A binder to this MarR family winged helix-turn-helix transcriptional regulator, from Alphaproteobacteria, has to cover a chemically mixed patch of helix, strand and loop. Small nonpolar side chains lie among hydroxyl groups, backbone and charged residues, so burying one kind of group risks stripping water from another. All structures and binding effects described here are computed, and none has been measured.

The target sequence is: MAPAGLSVSQFSILSLLQAYQSLKITSLAEMLSMERTTLVRALKPLQAAGWIVAGRADSGRAFDVTLSPSGDAKVAEAIPLWKSAQDAFEREVGQDRAVRIRDEILELNLGG

The starting nanobody (VHH) is: EVQLVESGGGLVQAGGSLRLSCVASGITFGNYAMAWYRQPPGNERDWVATILGDDANYADSVKGRFTVSRDNAKNTLYLQMNSLEPEDTATYYCWDHYNRIWGQGTLVTVSS

Co-folded model of the target and the binder:
Amino acid sequence: MAPAGLSVSQFSILSLLQAYQSLKITSLAEMLSMERTTLVRALKPLQAAGWIVAGRADSGRAFDVTLSPSGDAKVAEAIPLWKSAQDAFEREVGQDRAVRIRDEILELNLGG
Amino acid sequence: EVQLVESGGGLVQAGGSLRLSCVASGITFGNYAMAWYRQPPGNERDWVATILGDDANYADSVKGRFTVSRDNAKNTLYLQMNSLEPEDTATYYCWDHYNRIWGQGTLVTVSS
């Protein structure tokens, strides 16, 4: 399932950026329990889509990852769709089983 | 305090070219991310292009036809639009990602 055209990892990345506004690559990798190189690869399609800005520091600023206006709009679109897909899945398989399956899928996507 | 003003819009026939300008006042441009968005009539703003330093990213619909650039000495962001199509008709806005401000927009109309 890819609600809003986002993978689990893409949705997780964008949601964290929506919640925290700006994160260093190292902080984002730590929050996602993701190797830095895996995160850098996952960020490329998000940047190519115009949803994030991953800037090199100018004048003393660290590398930060931030949402663009189109990224904010994408997250706003995605959140209710992801909730609906999760609710529909839980209705079909039961809440306890759905949580176990979702956690396994999240580990596979974040692990690479 | 900080203002962005777009200009260069107008009526052009399909296949034609236009160059849009976005002039900033109240700040001096750094190597910060700047972007162009467009809003077709009756629709939402769509991402067009982002420039960060010398690196640019483009929406798929404009790749190879549009070029974003900046001249920091003139505090000006440019969008060169070639091979224009009727679906490029929109109000074009510049976006300063660092200051998180929009310009007022400039209308581009592409006739068939």
């Amino acid at each position: 399932m890819a609600p809003a055209g986002l993978s689990v990892s893409q949705f997780s990345i964008l949601s964290l950026l929506q919640a925290y506004q700006s994160l260093k690559i190292t902080s984002l990798a730590e929050m996602l329990s993701m190797e830095r190189t895996t995160l850098v690869r996952a960020l490329k399609p998000l940047q190519a889509a115009g949803w994030i800005v991953a800037g090199r520091a100018d004048s003393g600023r660290a590398f930060d990852v931030t949402l663009s206006p189109s990224g904010d709009a994408k997250v706003a679109e995605a959140i209710p769709l992801w909730k609906s897909a999760q609710d529909a899945f839980e209705r079909e398989v039961g809440q306890d089983r759905a949580v176990r399956i979702r956690d396994e899928i999240l580990e596979l996507n974040l692990g690479g | 305090e900080v203002q962005l003003v777009e200009s260069g819009g107008g009526l052009v026939q399909a296949g034609g070219s236009l160059r849009l300008s976005c002039v900033a006042s109240g700040i001096t441009f750094g190597n910060y991310a700047m972007a162009w968005y467009r809003q077709p009539p009756g629709n939402e703003r769509d991402w067009v292009a982002t420039i960060l330093g010398d690196d640019a990213n483009y929406a798929d619909s404009v790749k190879g036809r549009f070029t974003v650039s900046r001249d920091n000495a003139k505090n000006t962001l440019y969008l060169q639009m070639n091979s224009l199509e009727p679906e490029d008709t929109a109000t074009y806005y510049c976006w300063d990602h660092y200051n998180r401000i929009w310009g007022q927009g400039t209308l581009v109309t592409v006739s068939s």

Residues are numbered sequentially along each chain, without an antibody numbering scheme. At the outset, the nanobody's framework residues Tyr37, Trp47 and Trp102 rest on the target's Ala48 to Gly50, Pro69 and Ser70, with CDR1 and CDR3 adding contacts nearby. Each step alters the parent, the best design so far, which is replaced only by a variant that outranks it.

Phenylalanine in place of Trp95, in CDR3, is predicted to diminish binding. The smaller ring still meets the target's Pro69, and the binder's His97 and Arg100 find new contacts, but they lose their respective hydrogen bond to target Thr66 and salt bridge with target Asp72. The larger indole may help position the loop.

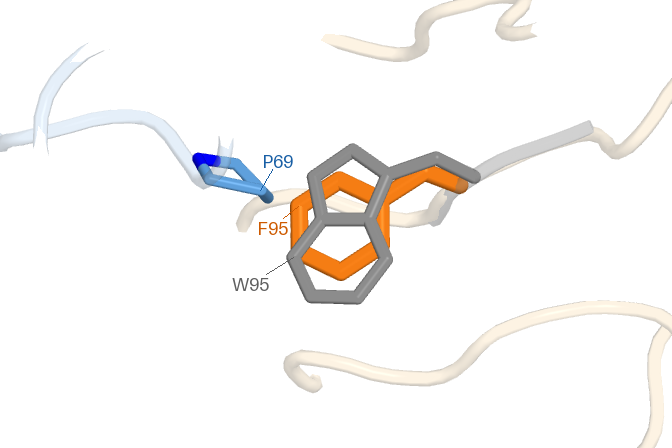
Phenylalanine in place of Trp95 beside target Pro69, with the old side chain gray, the new one orange and target residues blue. In every panel, a dashed line is a polar contact in that particular model; the text counts only contacts that most of the models share.

With glutamate in place of Trp95, the nanobody is far less likely to bind, by the model. No reliable pose emerges. A carboxylate is presumably a poor replacement for an aromatic face against the nonpolar ring of target Pro69.

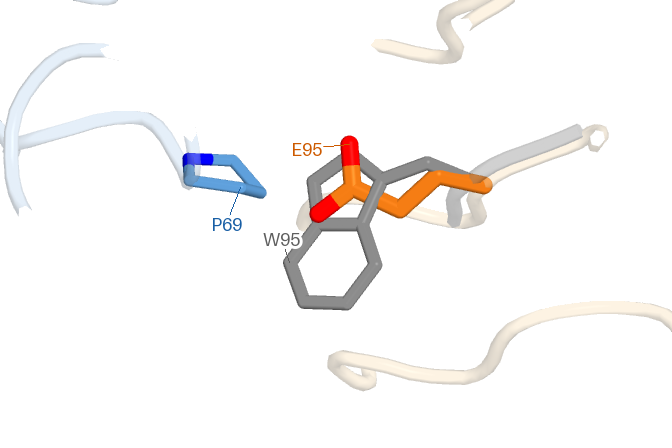
Glutamate in place of Trp95, overlaid on the parent's pose near target Pro69.

Threonine in place of Ala33 (CDR1), with tyrosine in place of Leu52 (CDR2), ranks lower. Thr33 keeps the contact with target Val53. Whereas leucine only grazes the target's strand, Tyr52 hydrogen-bonds to its Gln47 and lies against its Ala57. These added contacts do not explain the decline.

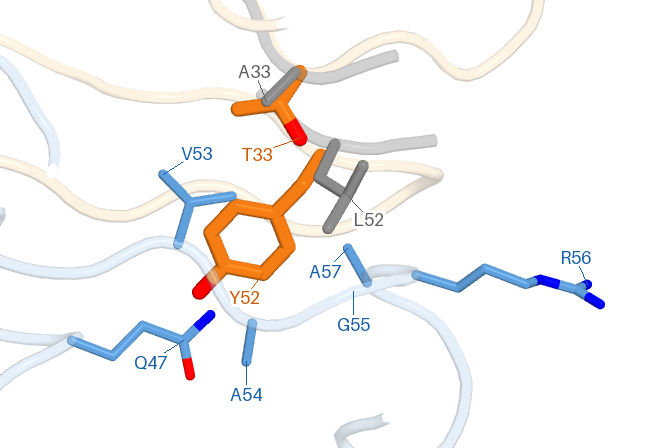
Tyrosine in place of Leu52 and threonine in place of Ala33, with target Gln47 and Val53 to Ala57.

Leucine in place of Asn57, in CDR2, is computed to be strongly unfavorable. The asparagine only brushes target Gln47 and Ala48, yet without it the model cannot settle on a complex. Its amide may matter to the shape of CDR2.

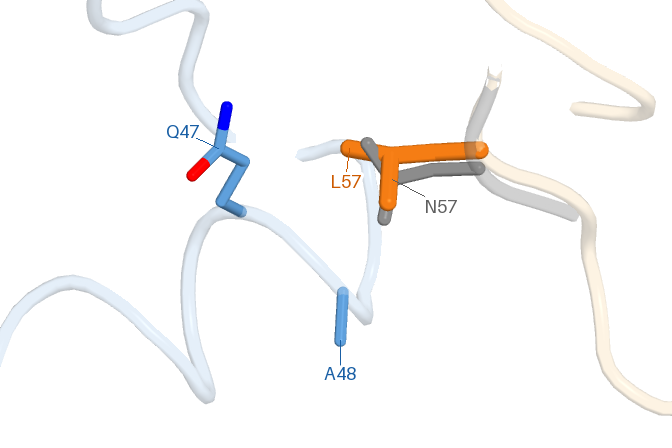
Leucine in place of Asn57 near target Gln47 and Ala48.

Aspartate in place of Asn31 and glutamate in place of Tyr32, both in CDR1, are predicted to boost binding. The old residues scarcely reach target Asp58. Asp31 now lies against target Arg56 and forms a salt bridge with it, Glu32 has no stable partner, and the binder's Asn57 settles against target Ala48. Negative charge plausibly suits this arginine-bearing loop, although the two effects are not separated. Both substitutions enter the parent.

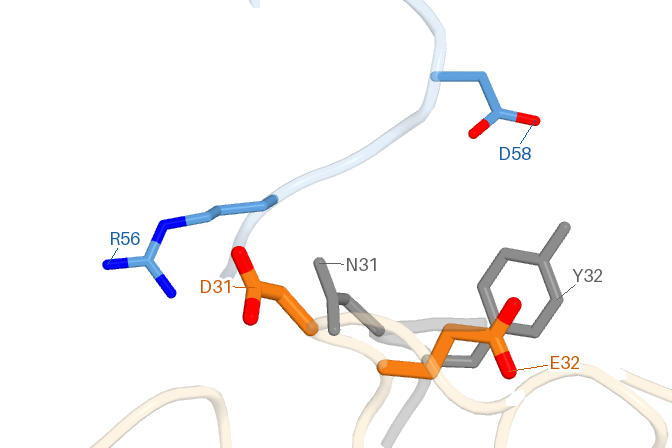
Aspartate in place of Asn31 and glutamate in place of Tyr32, with target Arg56 and Asp58.

With asparagine in place of Asp31 and phenylalanine in place of Leu52, the nanobody is predicted to bind more weakly. Phe52 covers target Val53 to Gly55 more fully than leucine does, but the salt bridge to target Arg56 disappears, as does the binder's Asn57 contact with target Ala48. The lost charge pair is one possible cause, the bulky ring another.

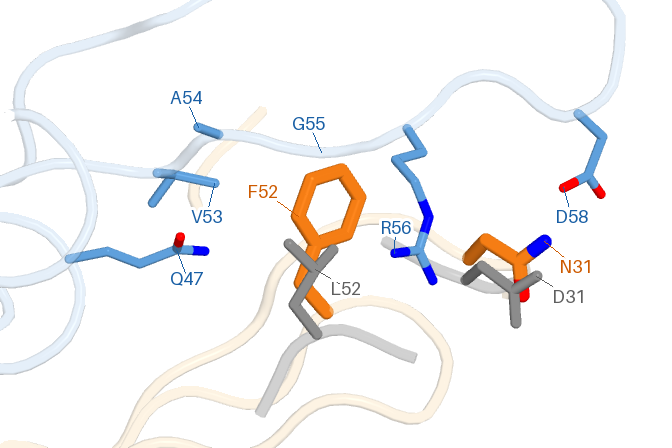
Phenylalanine in place of Leu52 and asparagine in place of Asp31, with target Val53 to Arg56 and Asp58.

Arginine in place of Asn57, with leucine in place of Tyr98 in CDR3, ranks far lower. In the parent, Asn57 touches target Ala48 and Tyr98 skims target Gly55, while the variant has no dependable pose. A long cation may fit poorly beside the target's helix, but either substitution could contribute.

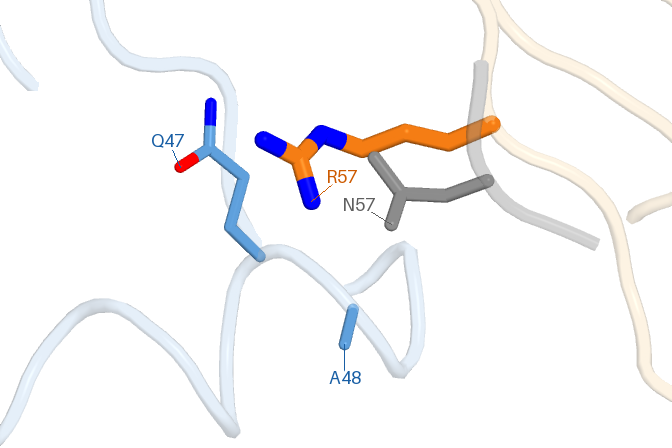
Arginine in place of Asn57 near target Gln47 and Ala48.

With isoleucine in place of both Phe29 (CDR1) and Leu52, the design is more likely to bind, by the model. Position 29 makes no lasting target contact before or after, whereas Ile52 exchanges a glancing approach to the strand for contact with target Gln47. The isoleucine may fit better there, though an internal effect of Ile29 is also possible. Both are carried forward.

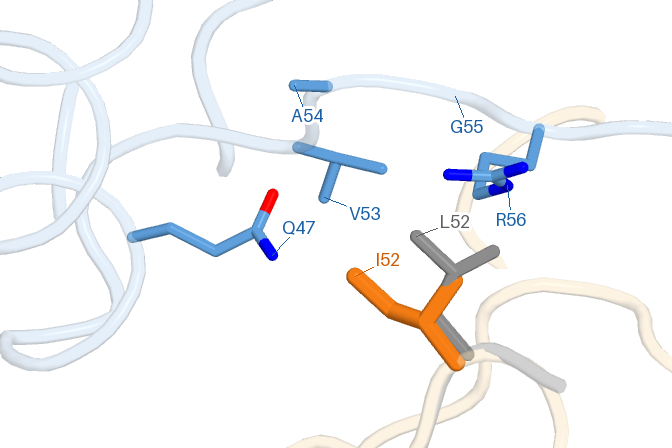
Isoleucine in place of Leu52, with target Gln47 and Val53 to Arg56.

Tryptophan in place of Asn57, with phenylalanine in place of Trp95, is predicted to diminish binding sharply. Position 57 moves from target Ala48 to Gln47, and Phe95 stays on target Pro69. The binder's Trp47 picks up Ala48, while its Ala33 leaves target Val53. Phe95 ranks lower alone in the first step, and bulk at 57 may add to the cost.

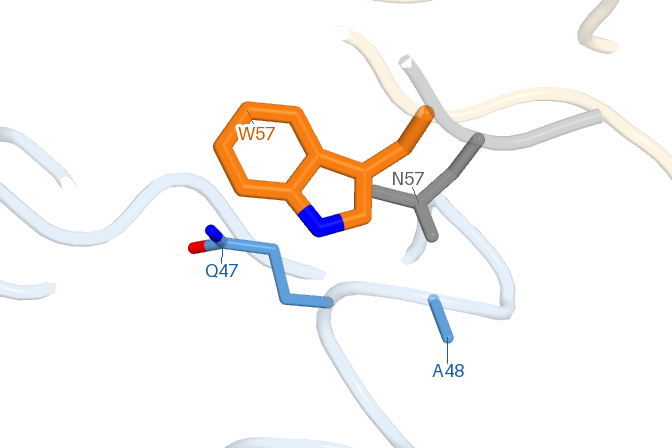
Tryptophan in place of Asn57 near target Gln47 and Ala48.

Alanine in place of Asn57, with phenylalanine in place of Tyr98, is computed to be highly unfavorable. Alanine barely reaches target Ala48, and Phe98 lacks the contact with target Arg61 that tyrosine makes in this parent. Each removes a polar group, and the penalty cannot be apportioned between them.

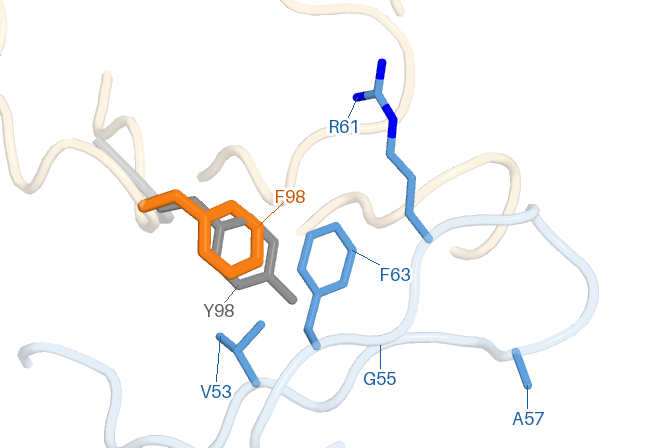
Phenylalanine in place of Tyr98, with target Val53, Gly55, Arg61 and Phe63.

Leucine in place of Tyr98, on its own, ranks lower. The contact with target Arg61 is lost, along with that between binder Ala33 and target Val53. Since phenylalanine also fails to hold Arg61, the hydroxyl or full reach of tyrosine probably matters.

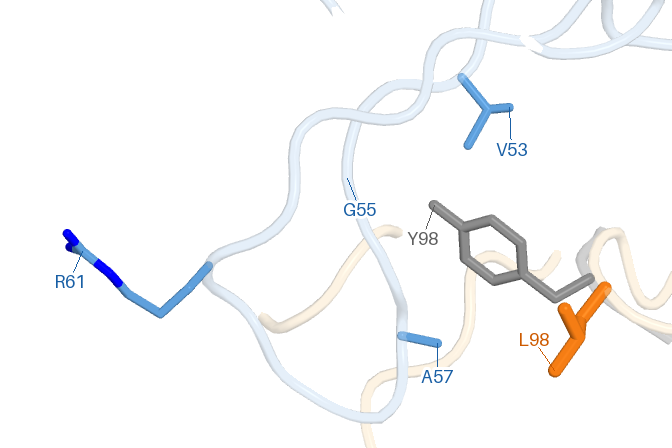
Leucine in place of Tyr98, with target Val53, Gly55, Ala57 and Arg61.

Proline in place of Arg100, in CDR3, makes binding much less likely, by the model. Here the arginine only skirts target Leu67, Pro69 and Asp72, yet the variant cannot be placed with confidence. Proline may distort the loop, and it also removes a positive charge near Asp72.

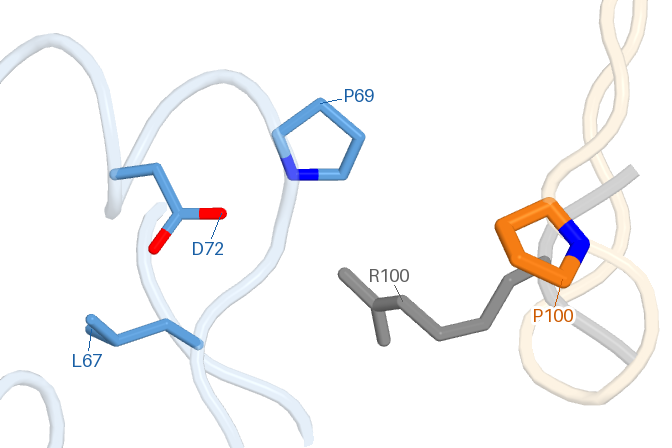
Proline in place of Arg100, overlaid on the parent's pose near target Leu67, Pro69 and Asp72.

With phenylalanine in place of Trp95 and valine in place of His97, the design is predicted to bind far more weakly. The contacts with target Pro69 and Val53 survive, but valine loses histidine's contact with target Ser68 and its hydrogen bond to target Thr66. That loss plausibly compounds the cost of the smaller ring at 95.

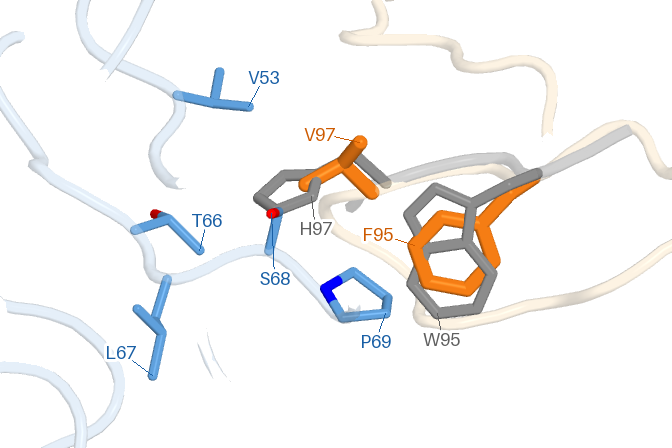
Valine in place of His97 and phenylalanine in place of Trp95, with target Val53 and Thr66 to Pro69.

Serine in place of Ile52, with leucine in place of His97, ranks much lower. Ser52 trades target Gln47 for a hydrogen bond to the backbone of target Ala54, and Leu97 touches target Val53 and Thr66 without hydrogen bonding. The pose shifts, bringing binder Thr50 against Val53 and giving binder Tyr37 and Arg100 new hydrogen bonds to target Ser70 and Gln21, respectively. These gains evidently do not compensate.

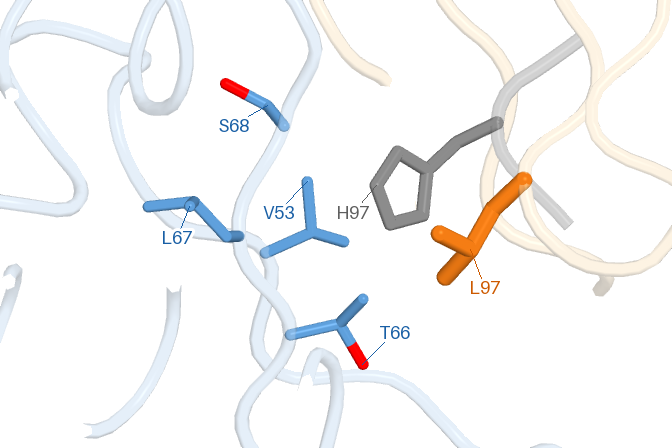
Leucine in place of His97, with target Val53 and Thr66 to Ser68.

Alanine in place of Tyr98, with valine in place of Arg100, is computed to be very unfavorable. In the parent, Tyr98 leans on target Arg61 and Arg100 lies at the fringe of target Leu67, Pro69 and Asp72, but the variant yields no trustworthy pose. Two short nonpolar side chains probably cannot reach or complement these charged neighbors, though their separate costs are unknown.

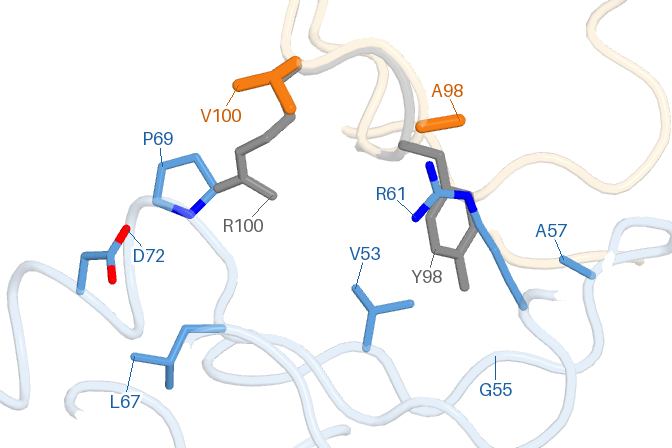
Alanine in place of Tyr98 and valine in place of Arg100, overlaid on the parent's pose near target Val53, Arg61, Pro69 and Asp72.

Leucine in place of His97, alone, is predicted to diminish binding severely. The model finds no convincing arrangement, so this substitution could account for the earlier result with Ser52. Histidine seems suited to the spot because its ring can both cover target Val53 and hydrogen-bond to target Thr66.

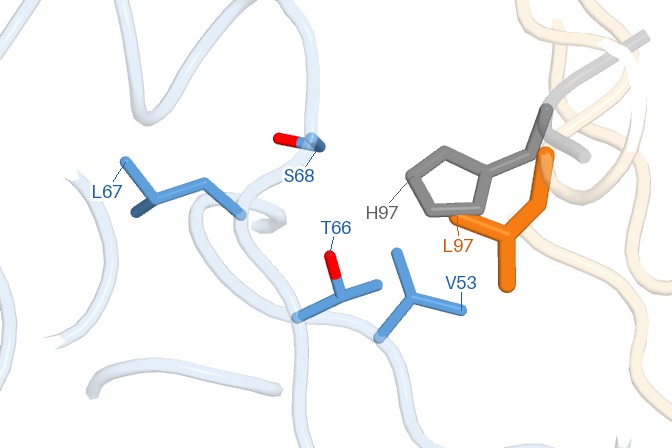
Leucine in place of His97 as a single substitution, with target Val53 and Thr66 to Ser68.

With asparagine in place of Ile52, the nanobody is predicted to bind more tightly. Position 52 leaves target Gln47, hydrogen-bonds to the backbone of target Ala54 and rests against target Arg56, which also gains a backbone hydrogen bond with binder Asp31. The binder's Ala33 and Asn57 lose their contacts with target Val53 and Ala48, but the new contacts along the strand and loop appear to be worth more. The substitution is kept.

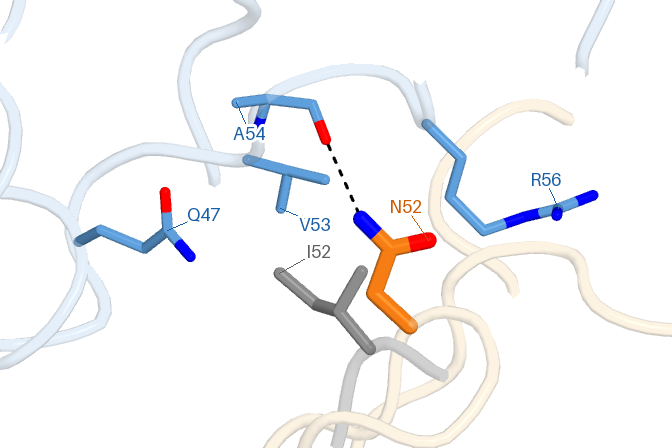
Asparagine in place of Ile52, with target Gln47, Val53, Ala54 and Arg56.

This variant is the best overall. It carries Ile29, Asp31, Glu32 and Asn52, ranks far higher than the start and has a confidently predicted interface.

Its sequence is: EVQLVESGGGLVQAGGSLRLSCVASGITIGDEAMAWYRQPPGNERDWVATINGDDANYADSVKGRFTVSRDNAKNTLYLQMNSLEPEDTATYYCWDHYNRIWGQGTLVTVSS

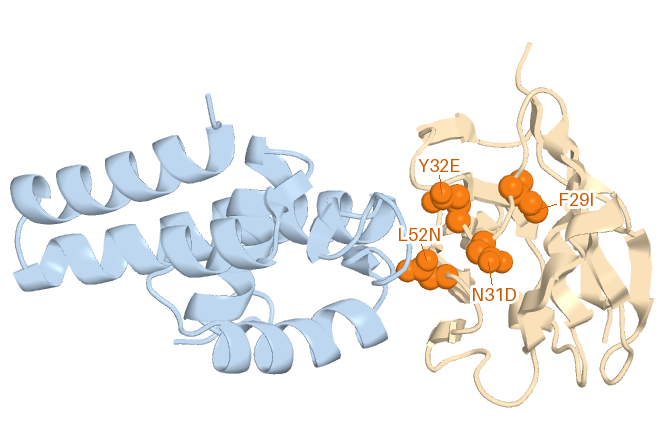
The final complex, with the target pale blue, the binder pale orange and side chains that differ from the start as orange spheres.

The predictions favor an aromatic cluster of binder Tyr37, Trp95 and Trp102 around target Pro69, with Trp47 over target Ala49 and Gly50, although only position 95 is varied. They favor histidine at 97 to pair with target Thr66, tyrosine at 98 against target Arg61, and asparagine at 52 to bond with the target's strand. Acidic residues in CDR1 suit the arginine-bearing loop, where in the final model Glu32 forms a salt bridge with target Arg61 and Asp31 makes a backbone hydrogen bond with target Arg56. The binder's Asn57 and Arg100 are best retained despite their sparse contacts. The predictions argue against an acid or a smaller ring at 95, aliphatic residues at 97 or 98, and proline at 100, and they give no support to aromatic bulk at 52.